# Substitutions in a minibinder against a Bacillota DNA-binding response regulator

The target was a DNA-binding response regulator from Bacillota.

Target sequence: MRKMVLDMQSGIHAHNMERMLMQKLEDYQVVISESPDSTAEWCKVHSPDVLLMEVKAYSPWMFSERMEIREKLRQSNPDCRIILFVDDESDYDLTEHVRQAKREGLIDAFLFGSVSENYFASVVDSV

Starting binder: MSEEELEIIRALLKEIIQELEEIFAYLIAKRKKKKKSEAVKKLADIIEELLIIFYELWRKSRQ

Folding the sequences together gives this model.
């Protein structure tokens, strides 16, 4: 009975991820945010257990912009777990920011696009 | 180190990562009361670190 808000750069990838997660996890809902500008409000409305956000090296999906959403979420939805999704071809600097955020406890997990679907779903289930 | 040797190392690393991913998924599926052990948490950290190393090696081969 868990719910995720999903914020991805590509709508096609978001729908594919939604389908995969609902297939692999029992009683799981996914709500796709239409844009980063609406994600914090979407979380207030839907009260998700998990926020998953893709991070890019460009606006409006940049690491700093995702951390701003995190700050809003901690105020409105303090129990919501946060996962960052990193594209396989993201540069080292972006990847290092995400790694350090995890180590500092600012986010609960991160995932690369190349991991297996079973691993991906298991991480989501475990946060 | 030659480019051929780097390719072999990358392939081996990918295989190791995939095996660890499967072990993690198995342990999560078998956990009691949805509790995640410290060993499982450390395994996730190791997989994350190995993926970062793998992509760094991949990026350098593409440059």
């Amino acid at each position: 009975m868990r719910k995720m808000v999903l914020d991805m750069q590509s709508g096609i990838h978001a729908h594919n991820m939604e389908r995969m997660l609902m297939q692999k996890l029992e009683d799981y809902q996914v709500v796709i945010s239409e844009s980063p500008d609406s994600t914090a409000e979407w979380c207030k409305v839907h009260s998700p257990d998990v926020l998953l956000m893709e991070v890019k090296a460009y606006s409006p999906w940049m690491f700093s912009e995702r951390m701003e959403i995190r700050e809003k979420l901690r105020q409105s939805n303090p129990d919501c777990r946060i996962i960052l999704f990193v594209d396989d071809e993201s540069d080292y600097d972006l990847t290092e920011h995400v790694r350090q955020a995890k180590r500092e406890g600012l986010i609960d997990a991160f995932l690369f696009g190349s991991v297996s679907e079973n691993y991906f779903a298991s991480v989501v289930d475990s946060v | 180190m030659s480019e051929e040797e780097l390719e072999i190392i990358r392939a081996l690393l990918k295989e190791i990562i995939q095996e660890l991913e499967e072990i993690f998924a198995y342990l999560i599926a078998k956990r009691k009361k949805k509790k995640k052990s410290e060993a499982v948490k450390k395994l996730a950290d190791i997989i994350e670190e190995l993926l970062i190393i793998f992509y760094e090696l991949w990026r350098k081969s593409r440059q």

All structures and outcomes were computed rather than measured, and real binding may differ.

## E22K, A44L, I52V and R59Y

In the binder's second helix, I52 packed against target T95, R99, F110 and F112, while R59 reached target S90–Y92 and T95. Binder E22 and A44 made little or no contact. Benchmarked against the starting parent, this variant ranked far lower for predicted binding. No reliable pose emerged to suggest which substitution was responsible.

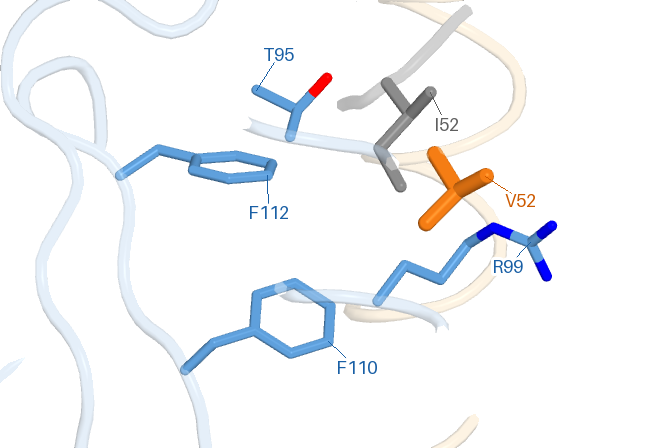
I52V beside target T95, R99, F110 and F112, with the old side chain gray, the new orange and the target blue. In every panel, a dashed line is a polar contact in that particular model; only those that persist from model to model count as bonds in the text.

## E21K

Binder E21, in the first helix, hydrogen-bonded to target S116 and lay against V115 and Y119. E21K appeared highly detrimental to predicted binding. The binder could not be placed confidently, perhaps because lysine cannot accept hydrogen bonds as glutamate does.

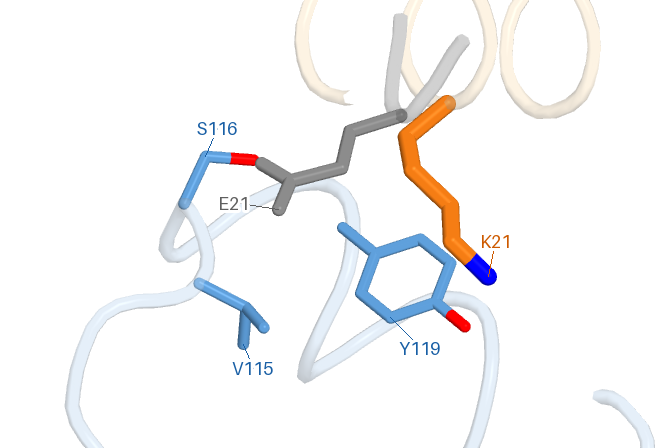
E21K overlaid on the parent's pose near target V115, S116 and Y119.

## I52D

Binder I52 rested against target F110 and F112. Modeled here was I52D, which appeared to impair binding severely. The pose became uncertain, plausibly reflecting the cost of burying a charge against aromatic rings.

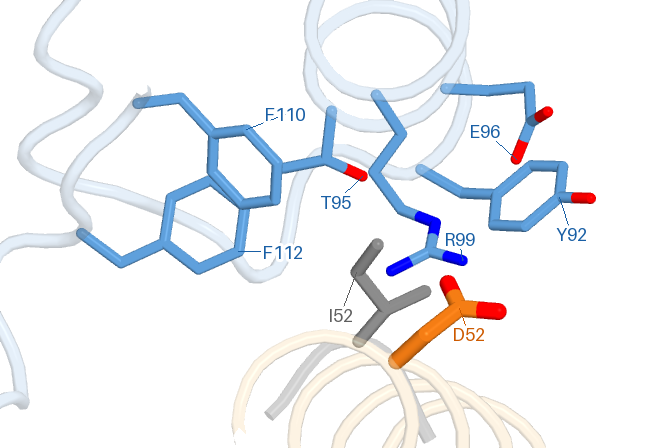
I52D beside target T95, R99, F110 and F112.

## L51Y

Binder L51, in the second helix, touched target F112. The predicted effect of L51Y on binding was favorable, and this variant became the parent. Tyrosine kept that contact and reached target V115, while binder E48 gained a hydrogen bond to the target F110 backbone. The larger side chain probably covered the hydrophobic surface better.

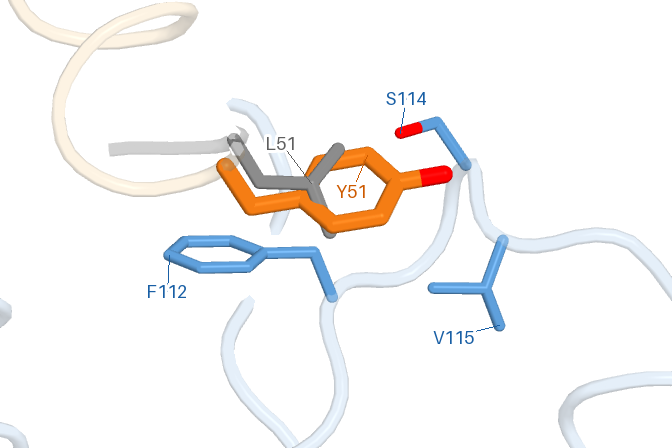
L51Y beside target F112, S114 and V115.

## K14E, E21V, Y51F and R59K

Binder K14, E21 and R59 hydrogen-bonded to target S114, S116 and S90, respectively, and binder Y51 covered target F112 and V115. The variant's modeled engagement with the target faded sharply. No dependable pose remained, possibly because several polar anchors changed together.

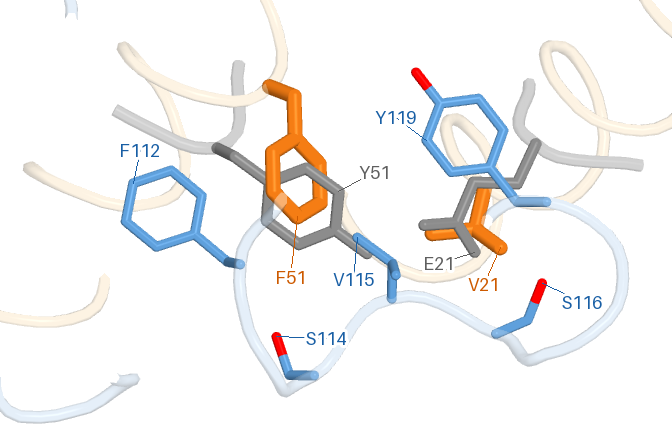
Y51F and E21V overlaid on the parent's pose near target F112, V115, S116 and Y119.

## R31I, Y51V, Y55R and R59L

Binder loop residue R31 paired with target D125, and binder Y55 hydrogen-bonded to target D88 and S114. Binder Y51 and R59 touched target V115 and Y92, respectively. Owing to these substitutions, the predicted complex weakened greatly. R55 formed a salt bridge with target D88, but this apparently could not offset I31 and L59 disengaging and V51 losing target V115.

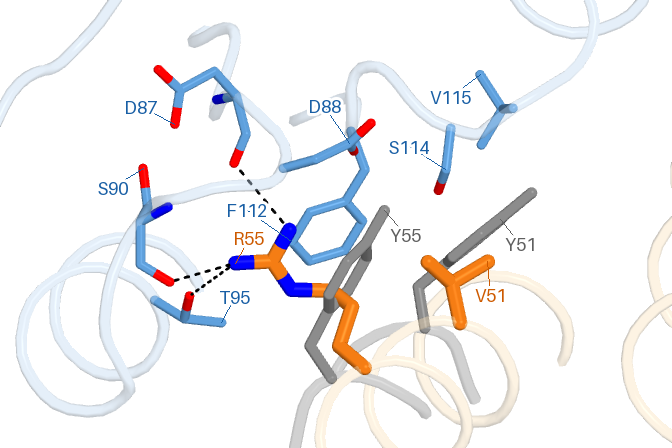
Y55R and Y51V beside target D88, S90, F112 and V115.

## F24Y, L50M, Y55N and R59Y

Binder F24, in the first helix, lay on target Y119, S122 and V123. Binder Y55 and R59 engaged the target's D88–D91 loop, while L50 had no steady partner. Against the parent, the variant ranked about equally for predicted binding and was not retained. Y24 added a hydrogen bond to target S126, and N55 and Y59 bonded to the loop's backbone, perhaps replacing what was lost.

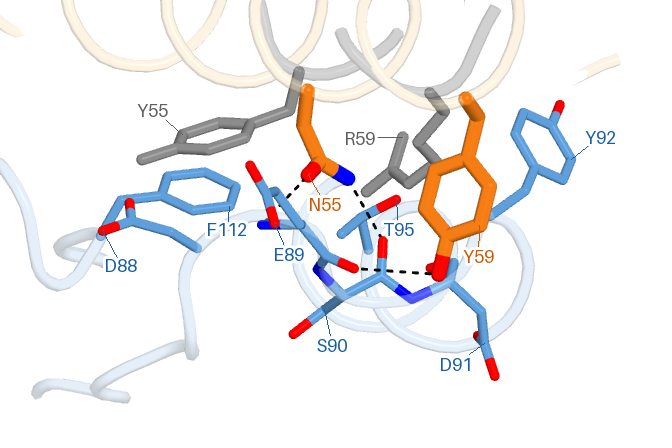
R59Y and Y55N beside target D88–Y92 and F112.

## K14M, I47M, E56D and R59M

Binder K14 bonded to target S114, I47 touched target Y119, and E56 and R59 met target Y92. These substitutions appeared strongly detrimental to predicted binding. M47 kept its contact, but M14 disengaged, D56 only grazed target Y92, and M59 lacked arginine's hydrogen bond. Lost polar contacts probably contributed.

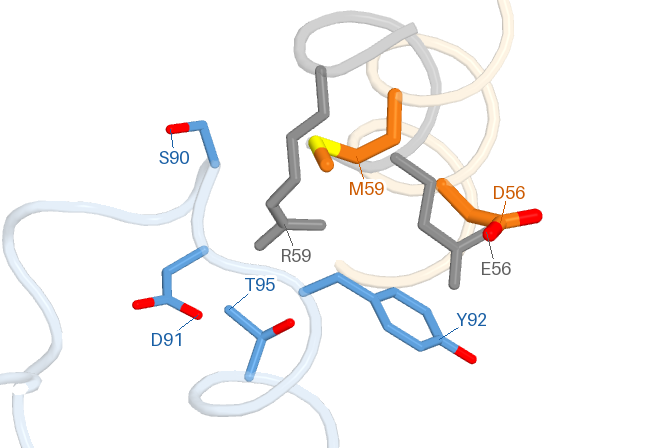
R59M and E56D beside target S90, D91, Y92 and T95.

## K14R, I47V, Y55E and K60L

Binder K14, I47 and Y55 contacted target S114, Y119 and D88, respectively, while K60 was free. When modeled, the combination appeared to impair binding greatly. R14 lost its partner, and E55 lay near target E89, suggesting repulsion from the acidic loop.

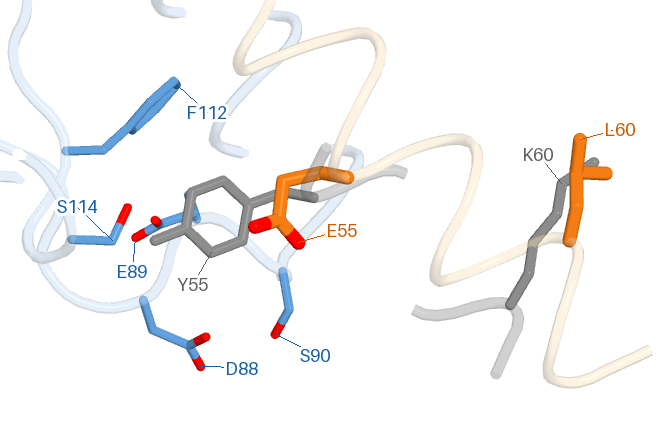
Y55E and K60L with target D88, E89 and F112.

## E21P, R31K, K34R and E49K

Binder E21 bonded to target S116, R31 and E49 formed salt bridges with target D125 and R99, and K34 brushed target D125. The predicted effect on binding was severely detrimental, leaving no trustworthy pose. Proline may have disrupted the first helix, and K49 may have repelled target R99.

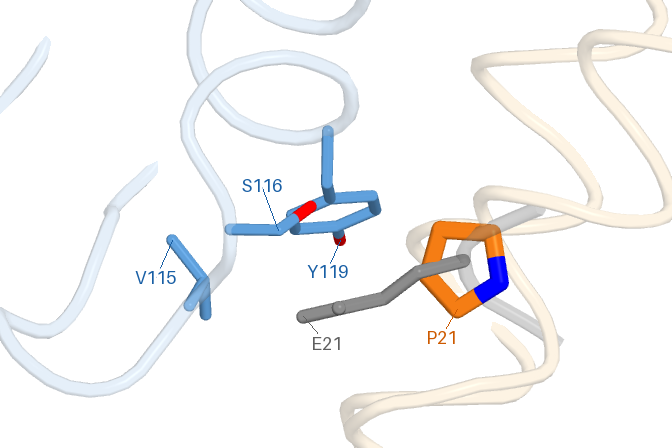
E21P beside target V115, S116 and Y119.

## S37D, A44L, Y55H and W58R

Binder A44 and W58 only grazed target Y119 and D88, Y55 bonded to target D88 and S114, and loop residue S37 was free. The variant's modeled engagement intensified, and it became the parent. L44 reached target V123, H55 kept the bond to target S114, and binder R58 and R62 paired with target E89. Added packing and complementary charge probably helped, although no substitution was isolated.

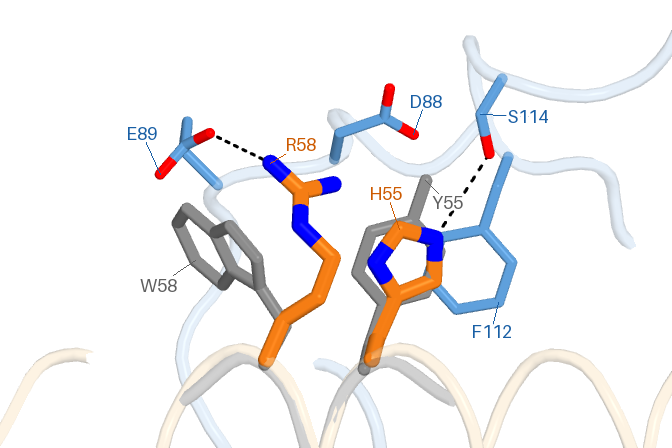
Y55H and W58R beside target D88, E89, F112 and S114.

## K14L, F24W, R31W and E49K

Binder K14 now merely brushed target S114, F24 covered target Y119, and R31 and E49 held their salt bridges. With these substitutions, the predicted complex weakened markedly. W24 preserved its packing, so losing the bridges to target D125 and R99 seemed a likelier cause.

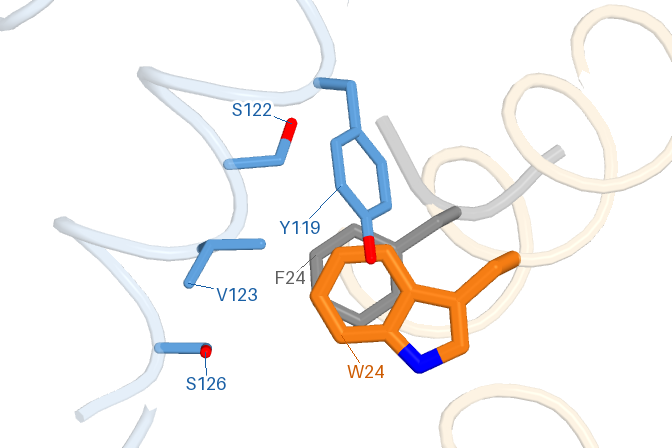
F24W beside target Y119, S122, V123 and S126.

## L20A, K36A, H55A and E56D

Binder H55 contacted target D88, F112 and S114, whereas binder L20, K36 and E56 made little or no contact. Compared with the parent, the variant ranked far lower for predicted binding. Its placement was uncertain, possibly because alanine left a gap where the histidine ring had been.

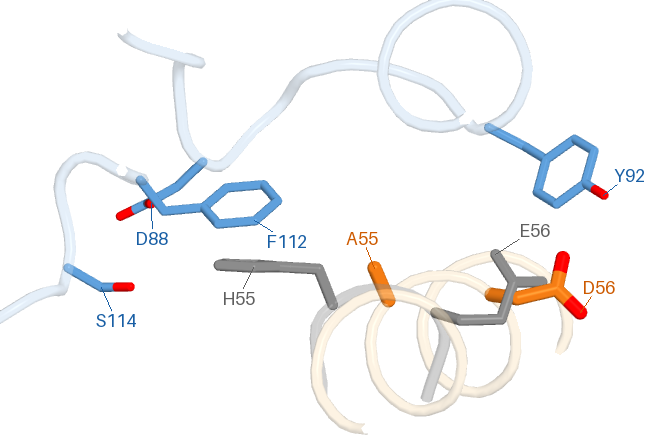
H55A and E56D overlaid on the parent's pose near target D88, Y92, F112 and S114.

## E3K, L12K, K14W and Q18K

Of these positions in the binder's first helix, only K14 touched the target, lightly, at S114. The substitutions appeared beneficial to predicted binding and were carried into the new parent. W14 packed against target S114 and K18 bonded to its backbone, although binder H55 lost its bond there. K3 and K12 made no steady contact, so the gain plausibly came from extending the interface.

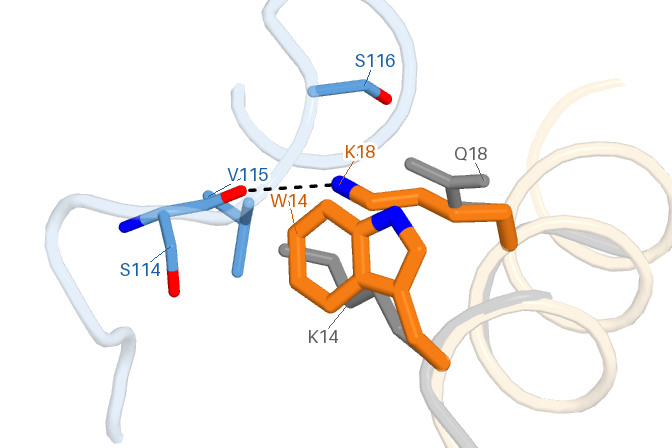
Q18K and K14W beside target S114, V115 and S116.

## E21K, F24L, I28V and R59E

Binder E21, F24 and I28 lined the target from V115 to S126, and binder R59 bonded to target S90. In the model, this set appeared to impair binding severely. The pose shifted, K21 and E59 lacked the former hydrogen bonds, and the smaller L24 and V28 lost target V123 and S126, respectively. Both kinds of loss probably mattered.

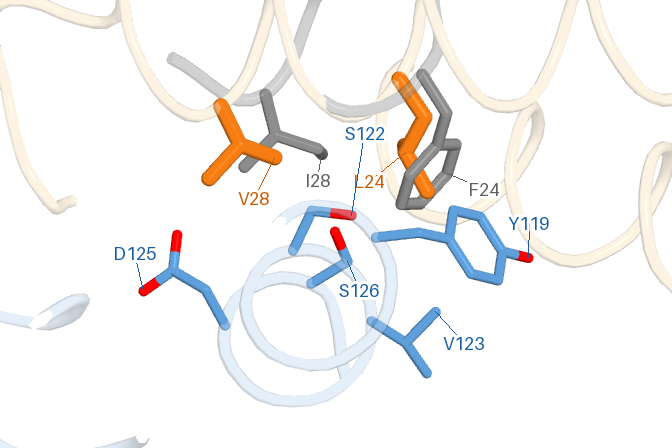
F24L and I28V beside target Y119, S122, V123 and S126.

## R31H, I47M, I52V and R59N

Binder R31 and R59 held target D125 and S90, while binder I47 and I52 met target Y119 and F110. The predicted effect on binding was detrimental. M47 and V52 still packed, but H31 and N59 disengaged, suggesting that the arginines' reach and charge were missed.

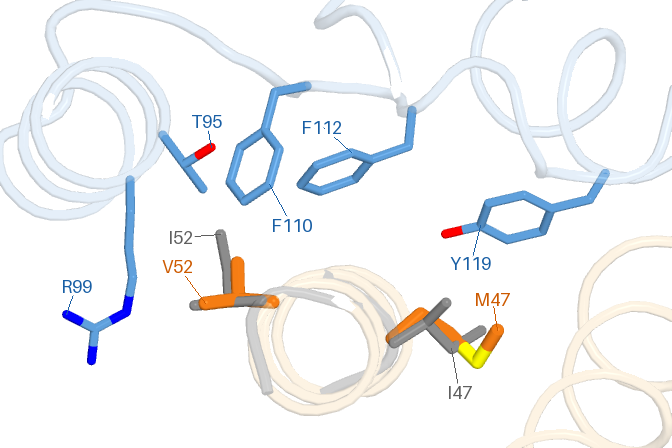
I52V and I47M beside target R99, F110, F112 and Y119.

## R58N

Binder R58 paired with target E89 and bonded to the target D88 backbone. The variant's modeled engagement remained about steady, and the parent was kept. N58 made no lasting contact, but binder R59 gained a hydrogen bond to target T95. That bond, or binder R62's bridge to target E89, may have compensated.

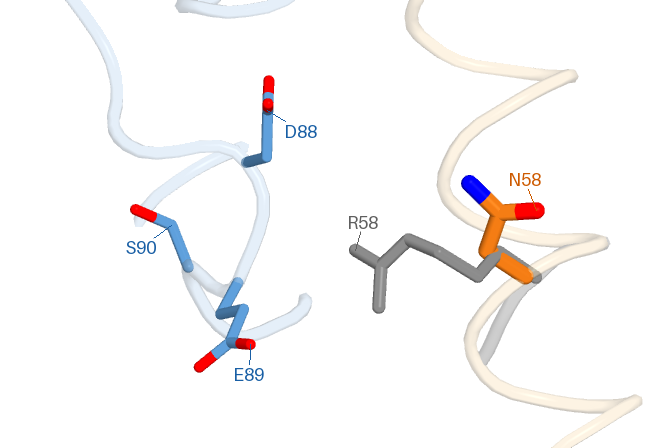
R58N beside target D88, E89 and S90.

## The final design

The best design combined E3K, L12K, K14W, Q18K, S37D, A44L, L51Y, Y55H and W58R. It ranked far above the start for predicted binding, with a confidently modeled interface.

Final binder: MSKEELEIIRAKLWEIIKELEEIFAYLIAKRKKKKKDEAVKKLLDIIEELYIIFHELRRKSRQ

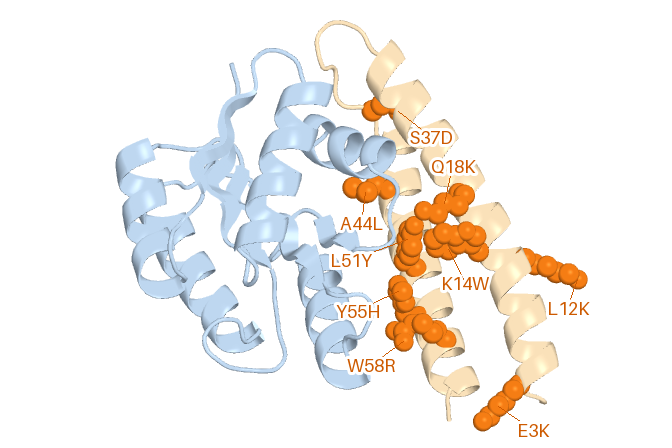
The final complex, with the target pale blue, the binder pale orange and substituted side chains as orange spheres.

The predictions favored a hydrophobic center, with binder Y51 and I52 covering target F110, F112 and V115, and binder F24, I28, L44 and I47 lining the target's Y119–S126 helix. Tyrosine surpassed leucine at 51 on its own, whereas W14, K18, L44 and H55 were supported only in combinations.

Around that center, they favored a hydrogen-bonding glutamate at binder position 21, acids at 45, 48 and 49 facing target K102 and R99, and arginines at 31 and 59 reaching target D125 and the acidic loop. Arginine at 58 was dispensable, and N55 with Y59 was tolerated in a variant that kept hydrogen bonds to that loop.

The clearest binder substitutions to avoid were E21K and I52D. Combined variants also argued against an acid at 55, lysine at 49, and side chains at 31 or 59 that gave up their polar contacts.